The target was an Agenet domain-containing protein from Solanoideae.

Target sequence: MNFPSRGLVESQHKLSFEVGDNIEVLCQDSGMKGCWFRCKVLQVSEKCLKVQYDDILDCDGPEKLEEWISSNRVASPDKLGIRCIGRLTVRPQLLEDSSDYSIEVGAAVDAWWSDGWWEGVVAEYDVFGSGHLHVYFPGENRISEIQRKNVRISRDWMDDKWVEVKGKKGIRSFINSSLTNVSSSASKSQGTAKI

Starting nanobody, numbered sequentially rather than by an antibody scheme: EVQLVESGGGLVQPGGSLTLSCAASGFTVEDYTTAWYRQAPGKKRELVAGIRGFDYTRYMDSVKGRFTISRDNAKNSVYLQMNSLRAEDTAVYYCATRLDNGPDTSYSERDLLWGQGTLVTVSS

Here is the predicted structure of the unmutated complex.
Amino acid sequence: MNFPSRGLVESQHKLSFEVGDNIEVLCQDSGMKGCWFRCKVLQVSEKCLKVQYDDILDCDGPEKLEEWISSNRVASPDKLGIRCIGRLTVRPQLLEDSSDYSIEVGAAVDAWWSDGWWEGVVAEYDVFGSGHLHVYFPGENRISEIQRKNVRISRDWMDDKWVEVKGKKGIRSFINSSLTNVSSSASKSQGTAKI
Amino acid sequence: EVQLVESGGGLVQPGGSLTLSCAASGFTVEDYTTAWYRQAPGKKRELVAGIRGFDYTRYMDSVKGRFTISRDNAKNSVYLQMNSLRAEDTAVYYCATRLDNGPDTSYSERDLLWGQGTLVTVSS
Repeated sequence: MNFPSRGLVESQHKLSFEVGDNIEVLCQDSGMKGCWFRCKVLQVSEKCLKVQYDDILDCDGPEKLEEWISSNRVASPDKLGIRCIGRLTVRPQLLEDSSDYSIEVGAAVDAWWSDGWWEGVVAEYDVFGSGHLHVYFPGENRISEIQRKNVRISRDWMDDKWVEVKGKKGIRSFINSSLTNVSSSASKSQGTAKI
Repeated sequence: EVQLVESGGGLVQPGGSLTLSCAASGFTVEDYTTAWYRQAPGKKRELVAGIRGFDYTRYMDSVKGRFTISRDNAKNSVYLQMNSLRAEDTAVYYCATRLDNGPDTSYSERDLLWGQGTLVTVSS
């Protein structure tokens, strides 16, 4: 098979988002760090997007929340070291068929929880034969029980393509180390005015 | 069956305090976004405070510094501590939770589970 068009696609810089695009936006605020929110692009400017959140309402009415966000902000480094360095906080909506993948302890997944896709790693599989998973959320250093149907394979968007996230071997040991001195004096939430 | 039950409303003088409680049954409150709303006579219902994720909170501007939303997962309850109350805080207060938040569902305000409300009257 000839790949000249793939070579041309690989030489393109990151493509701009367009009005009407379905995207995901990563929240990095304490209390919600690591959660991708589903959004639709309403307006495009040079370095910003006006977005509407699919799953969050505006406090002043029945309409969905809208805000301007940066289109080129780099995400903070991943605590587990499994995410691409330099990835952005905005990406296309991930539409992966979850029915075709195996889920093992250590797999990198996104869990649908609390109105968004939370980046996580499977810490425990098939708890009590229920089909539920325990997912570790490294952004908040927390574990939640998630139904299998609410889990998808996690990916990174880098250089205009989806790339694999390999997961974390020894996740249970990492979780135990990470929890040894967790302070209970967590700062009060800094509530982003719009989320 | 799923249910939210508010309590703690009453008559209080300006400058006073009240704690509202929202007890949830039939679901785990930590897994969902819960908010307090209020509605004064002749006004639209407005969001007062919300809590989601891992204790991420938000407040309307007029209550910041006076009201505190919190969650006690062991009691499956959400609270609104109201301090320095003013006459304009008089309203029926409701808690609401979005229960159907799967990735394949459409989000709308009509999908909120509402409590029946608790009246707060701030009057001298």

All structures and effects on binding described here were computed predictions, not laboratory measurements.

## Variant 1: Y56

The starting design served as the first baseline, and the first substitution was Y to Q at position 56, in the binder's CDR2. The tyrosine lay against target D29, G31, M32, T192 and I195 and hydrogen-bonded to T192. Set against the baseline, the variant was predicted to be a far weaker binder.

Glutamine reached only target G31 and M32. The pose shifted, parting binder D31 from target W113 and binder R52 from target M32. A thin, flexible amide probably could not cover the surface that the ring had spanned.

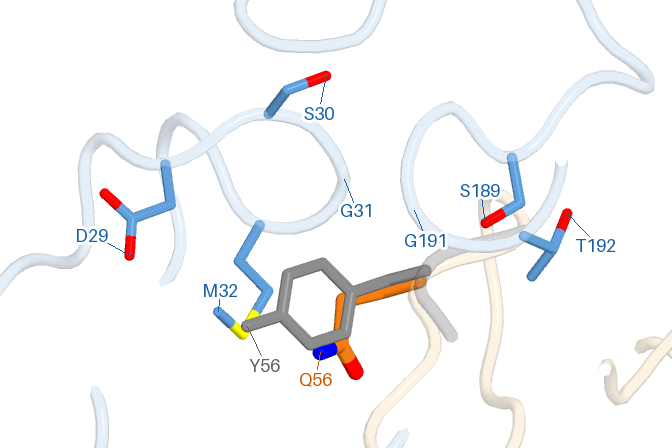
Y to Q at position 56 near target D29, G31, M32 and T192, with the old side chain gray, the new one orange and target residues blue. Only one of the repeated predictions is pictured each time, with dashes for its possible hydrogen bonds; the text counts only contacts that most of the models share.

## Variant 2: F54

Next came F to L at position 54, also in CDR2. The phenylalanine nestled among target G31, W113, W118, F137, E140 and R142, and its backbone hydrogen-bonded to that of G31. The bottom line on leucine was much poorer predicted binding.

Leucine kept the backbone bond but lost target W118 and F137. As the pose moved, binder Y56 left target I195 and binder R58 left target C59. Hydrophobicity alone seemed insufficient in this aromatic pocket.

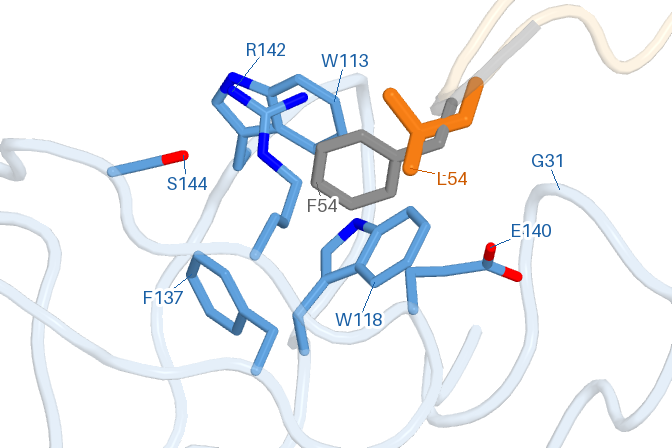
F to L at position 54, among target W113, W118, F137 and R142.

## Variant 3: R52 and Y107

This variant combined R to P at position 52 in CDR2 with Y to E at position 107 in CDR3. The arginine touched target M32 and I56 and formed a salt bridge with D115, while the tyrosine rested on target D55 and L57. With these substitutions, the modelled interaction was severely undermined.

The binder could not be placed reliably. Proline may have distorted its loop, and glutamate may have been repelled by target D55, but their effects could not be separated.

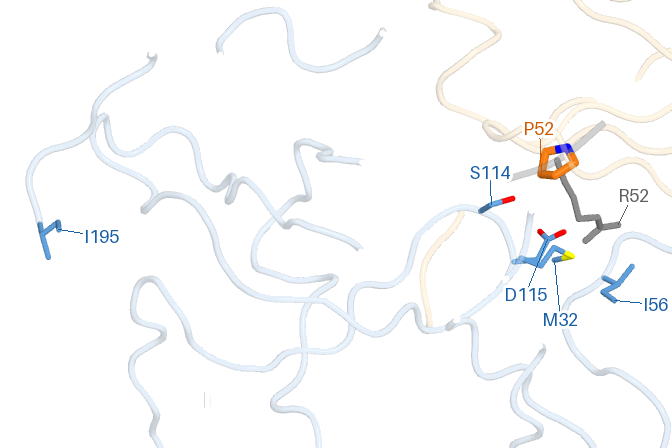
R to P at position 52, near target M32, I56 and D115.

## Variant 4: Y56

Y to S at position 56 removed the ring that stretched from target D29, G31 and M32 to T192 and I195. Compared with the baseline, the serine variant was predicted to be a weaker binder.

Like glutamine, serine touched only target G31 and M32, again suggesting a cost from lost coverage. The contacts at this position did not explain why the penalty was milder.

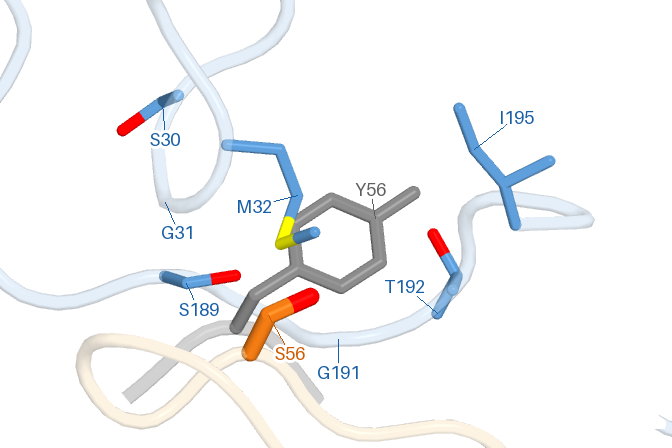
Y to S at position 56, near target G31, M32, T192 and I195.

## Variant 5: G53

G to Y at position 53 altered a CDR2 residue whose backbone hydrogen-bonded to target S114. The result for tyrosine was far poorer predicted binding.

No dependable arrangement of the complex emerged. Glycine lets a backbone approach its partner closely and adopt angles that other residues disfavor, and either property could have mattered here.

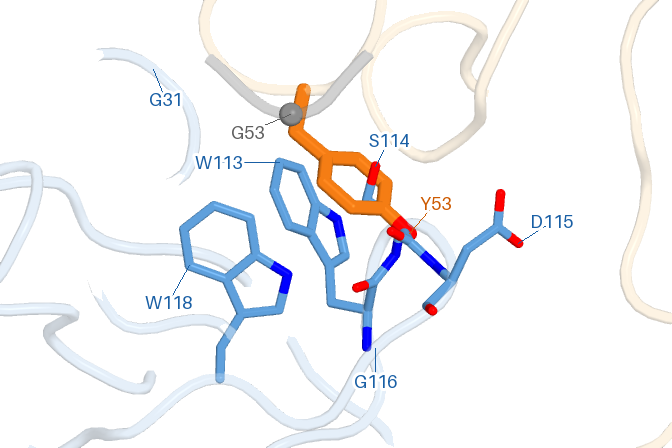
G to Y at position 53, laid onto the baseline's pose near target W113, S114 and W118.

## Variant 6: F54

F to H at position 54 put a different ring into the pocket lined by target W113, W118 and F137. Owing to this substitution, the computed interaction was greatly weakened.

Histidine kept the backbone bond to target G31 and added a hydrogen bond to R142, but missed F137. The salt bridge from binder R52 to target D115 disappeared, as did the contacts of binder R58 and Y107 with target C59 and L57, respectively. Both leucine and histidine had lost F137, suggesting that the pocket needed phenylalanine's full nonpolar ring.

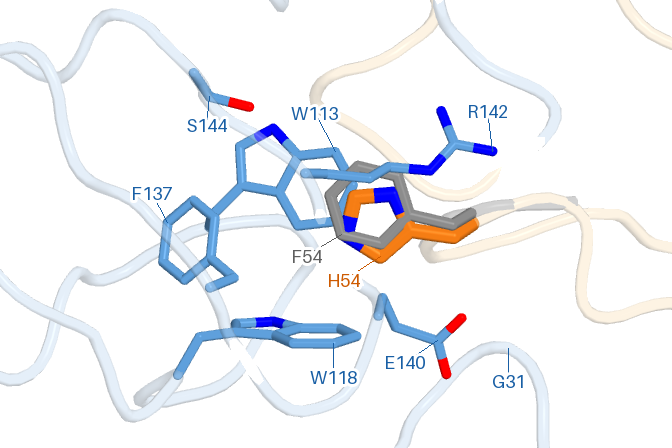
F to H at position 54, among target W113, W118, F137 and R142.

## Variant 7: D31

In CDR1, D to F at position 31 replaced an aspartate that leaned on target W113 and hydrogen-bonded to it. Relative to the baseline, this variant was expected to bind more weakly.

Phenylalanine only grazed target W113, S114 and S144, although binder T33 gained a hydrogen bond to S114. The ring apparently gave up a polar interaction without stacking usefully on the tryptophan.

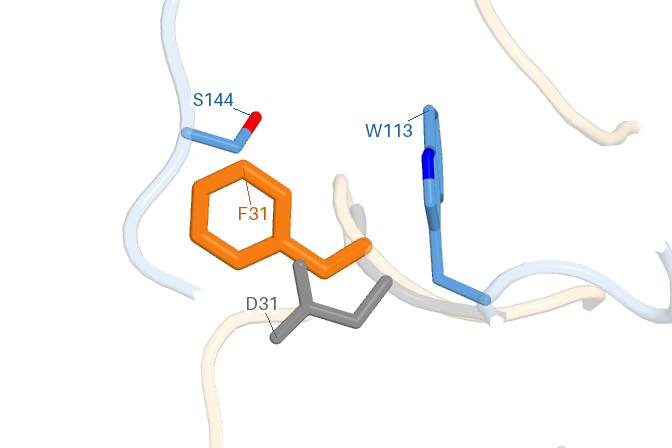
D to F at position 31, beside target W113 and S144.

## Variant 8: Y56

V is a compact hydrophobic residue, and Y to V at position 56 placed it where the ring had met target G31 and M32 and bonded to T192. The verdict on valine was much poorer predicted binding.

The pose was too uncertain for contacts to be read. A short, branched side chain presumably supplied neither tyrosine's reach nor its polar tip.

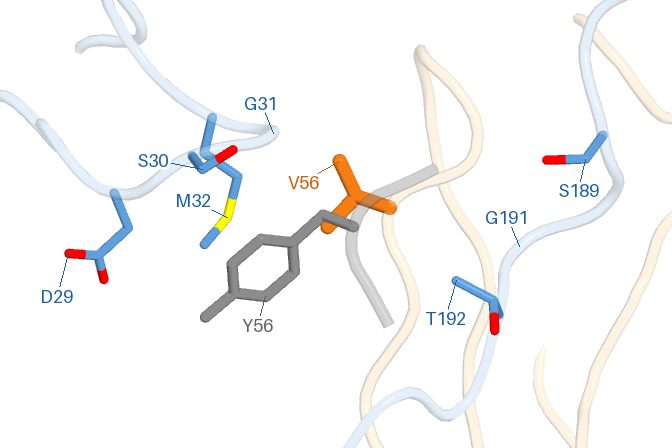
Y to V at position 56, near target D29, G31, M32 and T192.

## Variant 9: Y56

Y to N at position 56 offered a hydrogen-bonding amide to the same target patch around G31, M32 and T192. With asparagine there, the predicted interaction was badly undermined.

Again the binder had no trustworthy placement. Polar and nonpolar replacements had both fallen short, which pointed to the size and flat shape of tyrosine as its likely advantages.

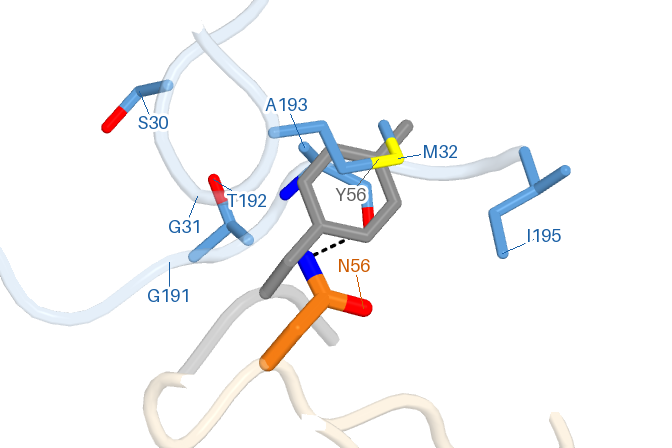
Y to N at position 56, near target G31, M32, T192 and I195.

## Variant 10: G53

G to S at position 53 added a small polar side chain where the backbone bonded to target S114. Set against the baseline, the variant was modelled as a far weaker binder.

It yielded no reliable pose. That serine fared like tyrosine suggested either very little room or a backbone shape that depended on glycine.

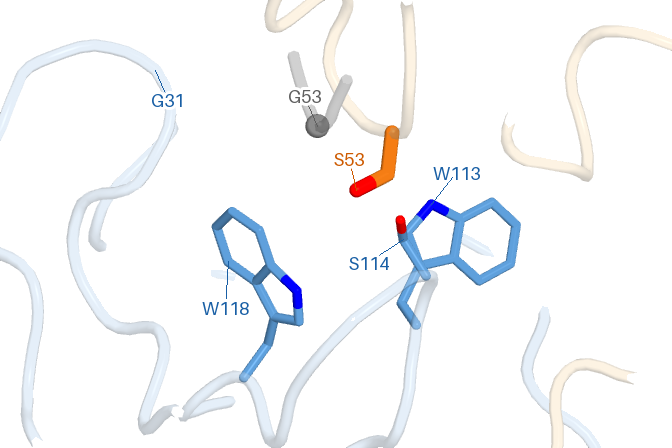
G to S at position 53, near target G31, W113, S114 and W118.

## Variant 11: G102

G to S at position 102 changed a CDR3 glycine that only brushed target R38 and W112. The bottom line was improved predicted binding, and this variant became the baseline.

Serine touched the same residues just as lightly, but the pose shifted. Binder L47 and M60, in the framework, gained contacts with target L57 and C59, respectively, and binder R58 moved from target C59 to L65. Binder R52 lost its salt bridge to target D115, and binder Y56 left target I195. Serine may have acted indirectly, restricting the loop and changing how the whole nanobody sat.

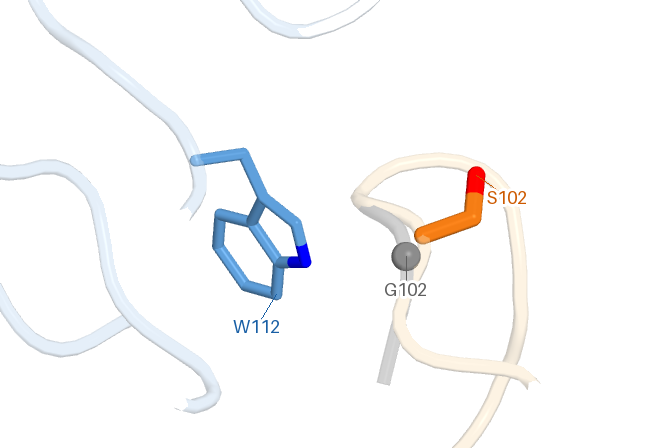
G to S at position 102, beside target W112.

## Variant 12: R110

R to D at position 110 reversed the charge of a CDR3 residue that had no persistent contact with the target. Due to this substitution, the predicted interaction was reinforced, and D110 joined S102 in the baseline.

Aspartate made no lasting contact either, so the contacts did not explain the gain. An effect on loop shape or long-range electrostatics was possible.

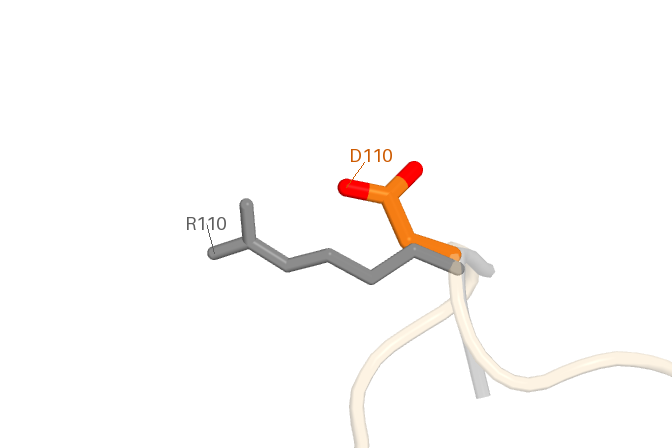
R to D at position 110, with no target residue close enough to be drawn.

## Variant 13: G53

G to I at position 53 introduced a branched hydrophobic side chain at the backbone link to target S114. Against the updated baseline, this variant was predicted to be a much weaker binder.

Isoleucine pressed against target W113, S114 and W118, and nearby bonds rearranged. Binder R52 regained its salt bridge to target D115 but lost hydrogen bonds to the backbones of target D55 and D115. Binder D31 traded its hydrogen bond with target W113 for a backbone-mediated one, and binder T33 gained one to target S114. The added contacts probably came at the cost of a loop fit that glycine allowed.

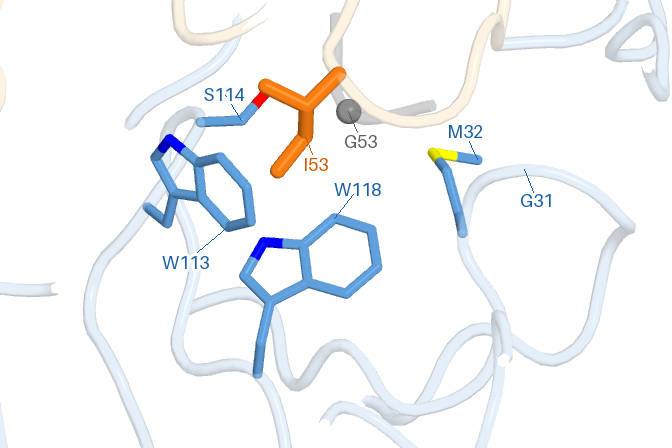
G to I at position 53, near target W113, S114 and W118.

## Variant 14: E30 and N101

E to G at position 30 in CDR1 came together with N to S at position 101 in CDR3. In the baseline, the glutamate skimmed target W113 and R142, and the asparagine lightly touched target W112 and S114. The net result was improved predicted binding, and both substitutions were carried forward.

Binder S101 hydrogen-bonded to target W112 and D115, while binder G30 only grazed target W113. Binder R52 lost its bonds to the backbones of target S114 and D115. Serine's new bonds offered a plausible reason, but so did a more flexible CDR1, and neither substitution was tested alone.

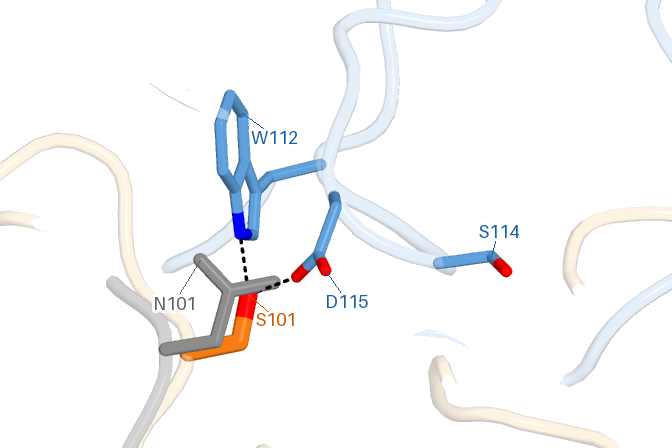
N to S at position 101, near target W112, S114 and D115.

## Variant 15: S102

S to F at position 102 put a ring where serine had made glancing contact with target R38 and W112. Because of it, the modelled interaction was severely undermined.

Phenylalanine settled against target N150 instead. Binder R98 shifted its packing from target D115 to D55, and binder R52 lost its hydrogen bond to the D55 backbone. The bulk probably disturbed a loop arrangement that suited a small residue.

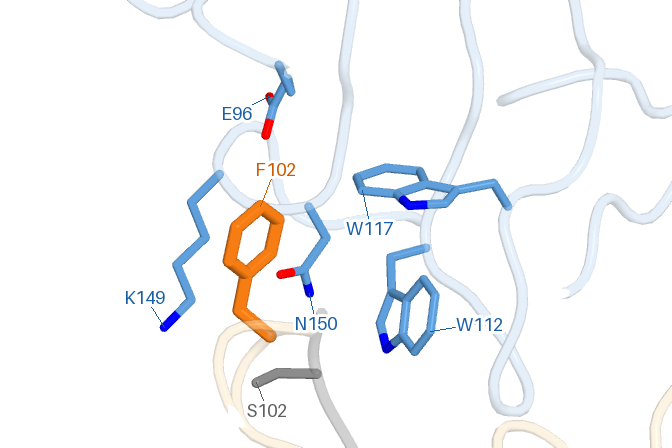
S to F at position 102, near target W112, W117 and N150.

## Variant 16: T33 and S101

T to V at position 33 in CDR1 was paired with S to G at position 101. Both original residues hydrogen-bonded to target D115, and the serine also bonded to W112. Compared with the baseline, the variant was predicted to bind more weakly.

Valine lay against target S114 and D115 without a hydrogen bond, and glycine made only a backbone bond to W112. Binder S106 also lost its bond to target K64. Taking hydroxyl partners away from the charged D115 was a likely cost, though neither substitution could be singled out.

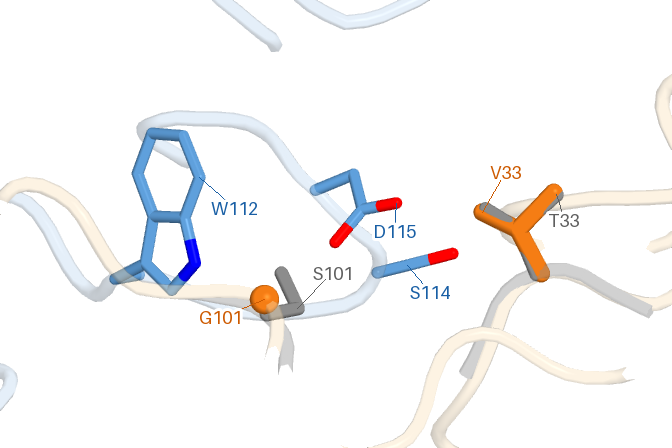
S to G at position 101 and T to V at position 33, near target W112, S114 and D115.

## Variant 17: S101

S to E at position 101 changed only the serine that linked target W112 and D115. The verdict on glutamate was poorer predicted binding.

Both links vanished, leaving a backbone hydrogen bond to target N150. The longer, negatively charged side chain probably fitted poorly beside the acidic D115.

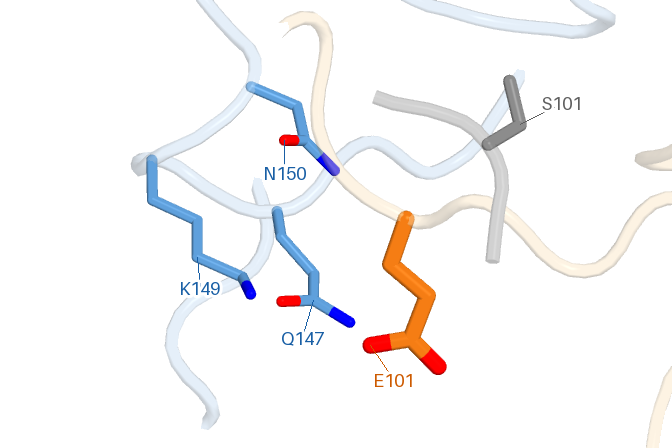
S to E at position 101, with the old binder laid onto the new pose near target Q147, K149 and N150.

## Variant 18: S106

S to N at position 106 replaced a CDR3 serine that hydrogen-bonded to target K64. The substitution left the predicted interaction essentially undisturbed, and the baseline kept serine.

Asparagine also bonded to K64, suggesting that either small polar residue could serve the lysine.

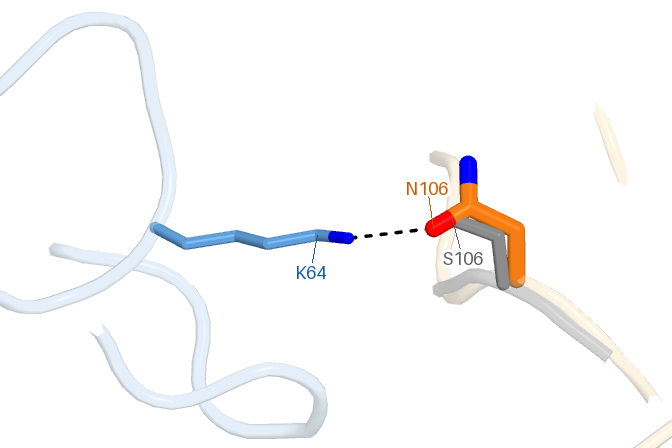
S to N at position 106, beside target K64.

## What the predictions favored

The best design carried E to G at position 30, N to S at position 101, G to S at position 102 and R to D at position 110. Its interface was modelled with confidence, and its predicted binding was far better than that of the starting design.

Best design: EVQLVESGGGLVQPGGSLTLSCAASGFTVGDYTTAWYRQAPGKKRELVAGIRGFDYTRYMDSVKGRFTISRDNAKNSVYLQMNSLRAEDTAVYYCATRLDSSPDTSYSEDDLLWGQGTLVTVSS

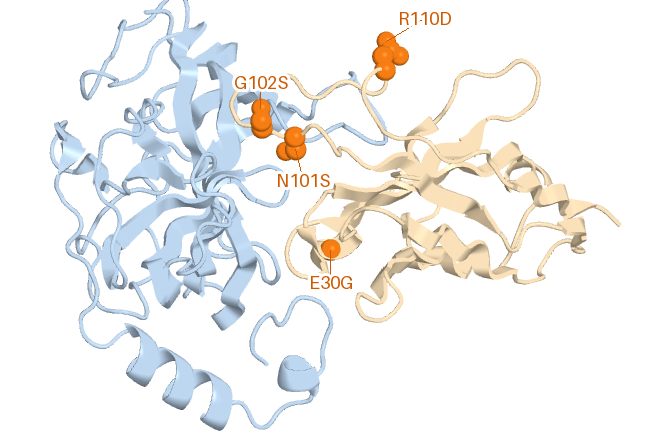
The whole final complex, with the target pale blue, the binder pale orange and side chains that differ from the start as orange spheres.

The predictions were strictest about the binder's CDR2. They favored glycine at 53 against target S114, phenylalanine at 54 among target W113, W118 and F137, and tyrosine at 56 across target D29, G31 and M32. Around this core they favored short polar side chains: binder D31 for target W113, binder T33 and S101 for target D115 (with T33 never tested alone), and serine or asparagine at 106 for target K64. Serine at 102 and aspartate at 110 were preferred despite little or no direct contact.

In the best design, binder R52 also lay against target M32 and I56, binder P103 against target W112 and W117, and binder Y107 against target D55 and L57, although no variant isolated their contributions.

The predictions argued against adding a side chain at 53, shrinking or removing the rings at 54 and 56, placing phenylalanine at 31 or 102, and putting glutamate at 101. Overall, they favored a closely fitting aromatic CDR2 supported by small hydrogen-bonding residues in CDR1 and CDR3.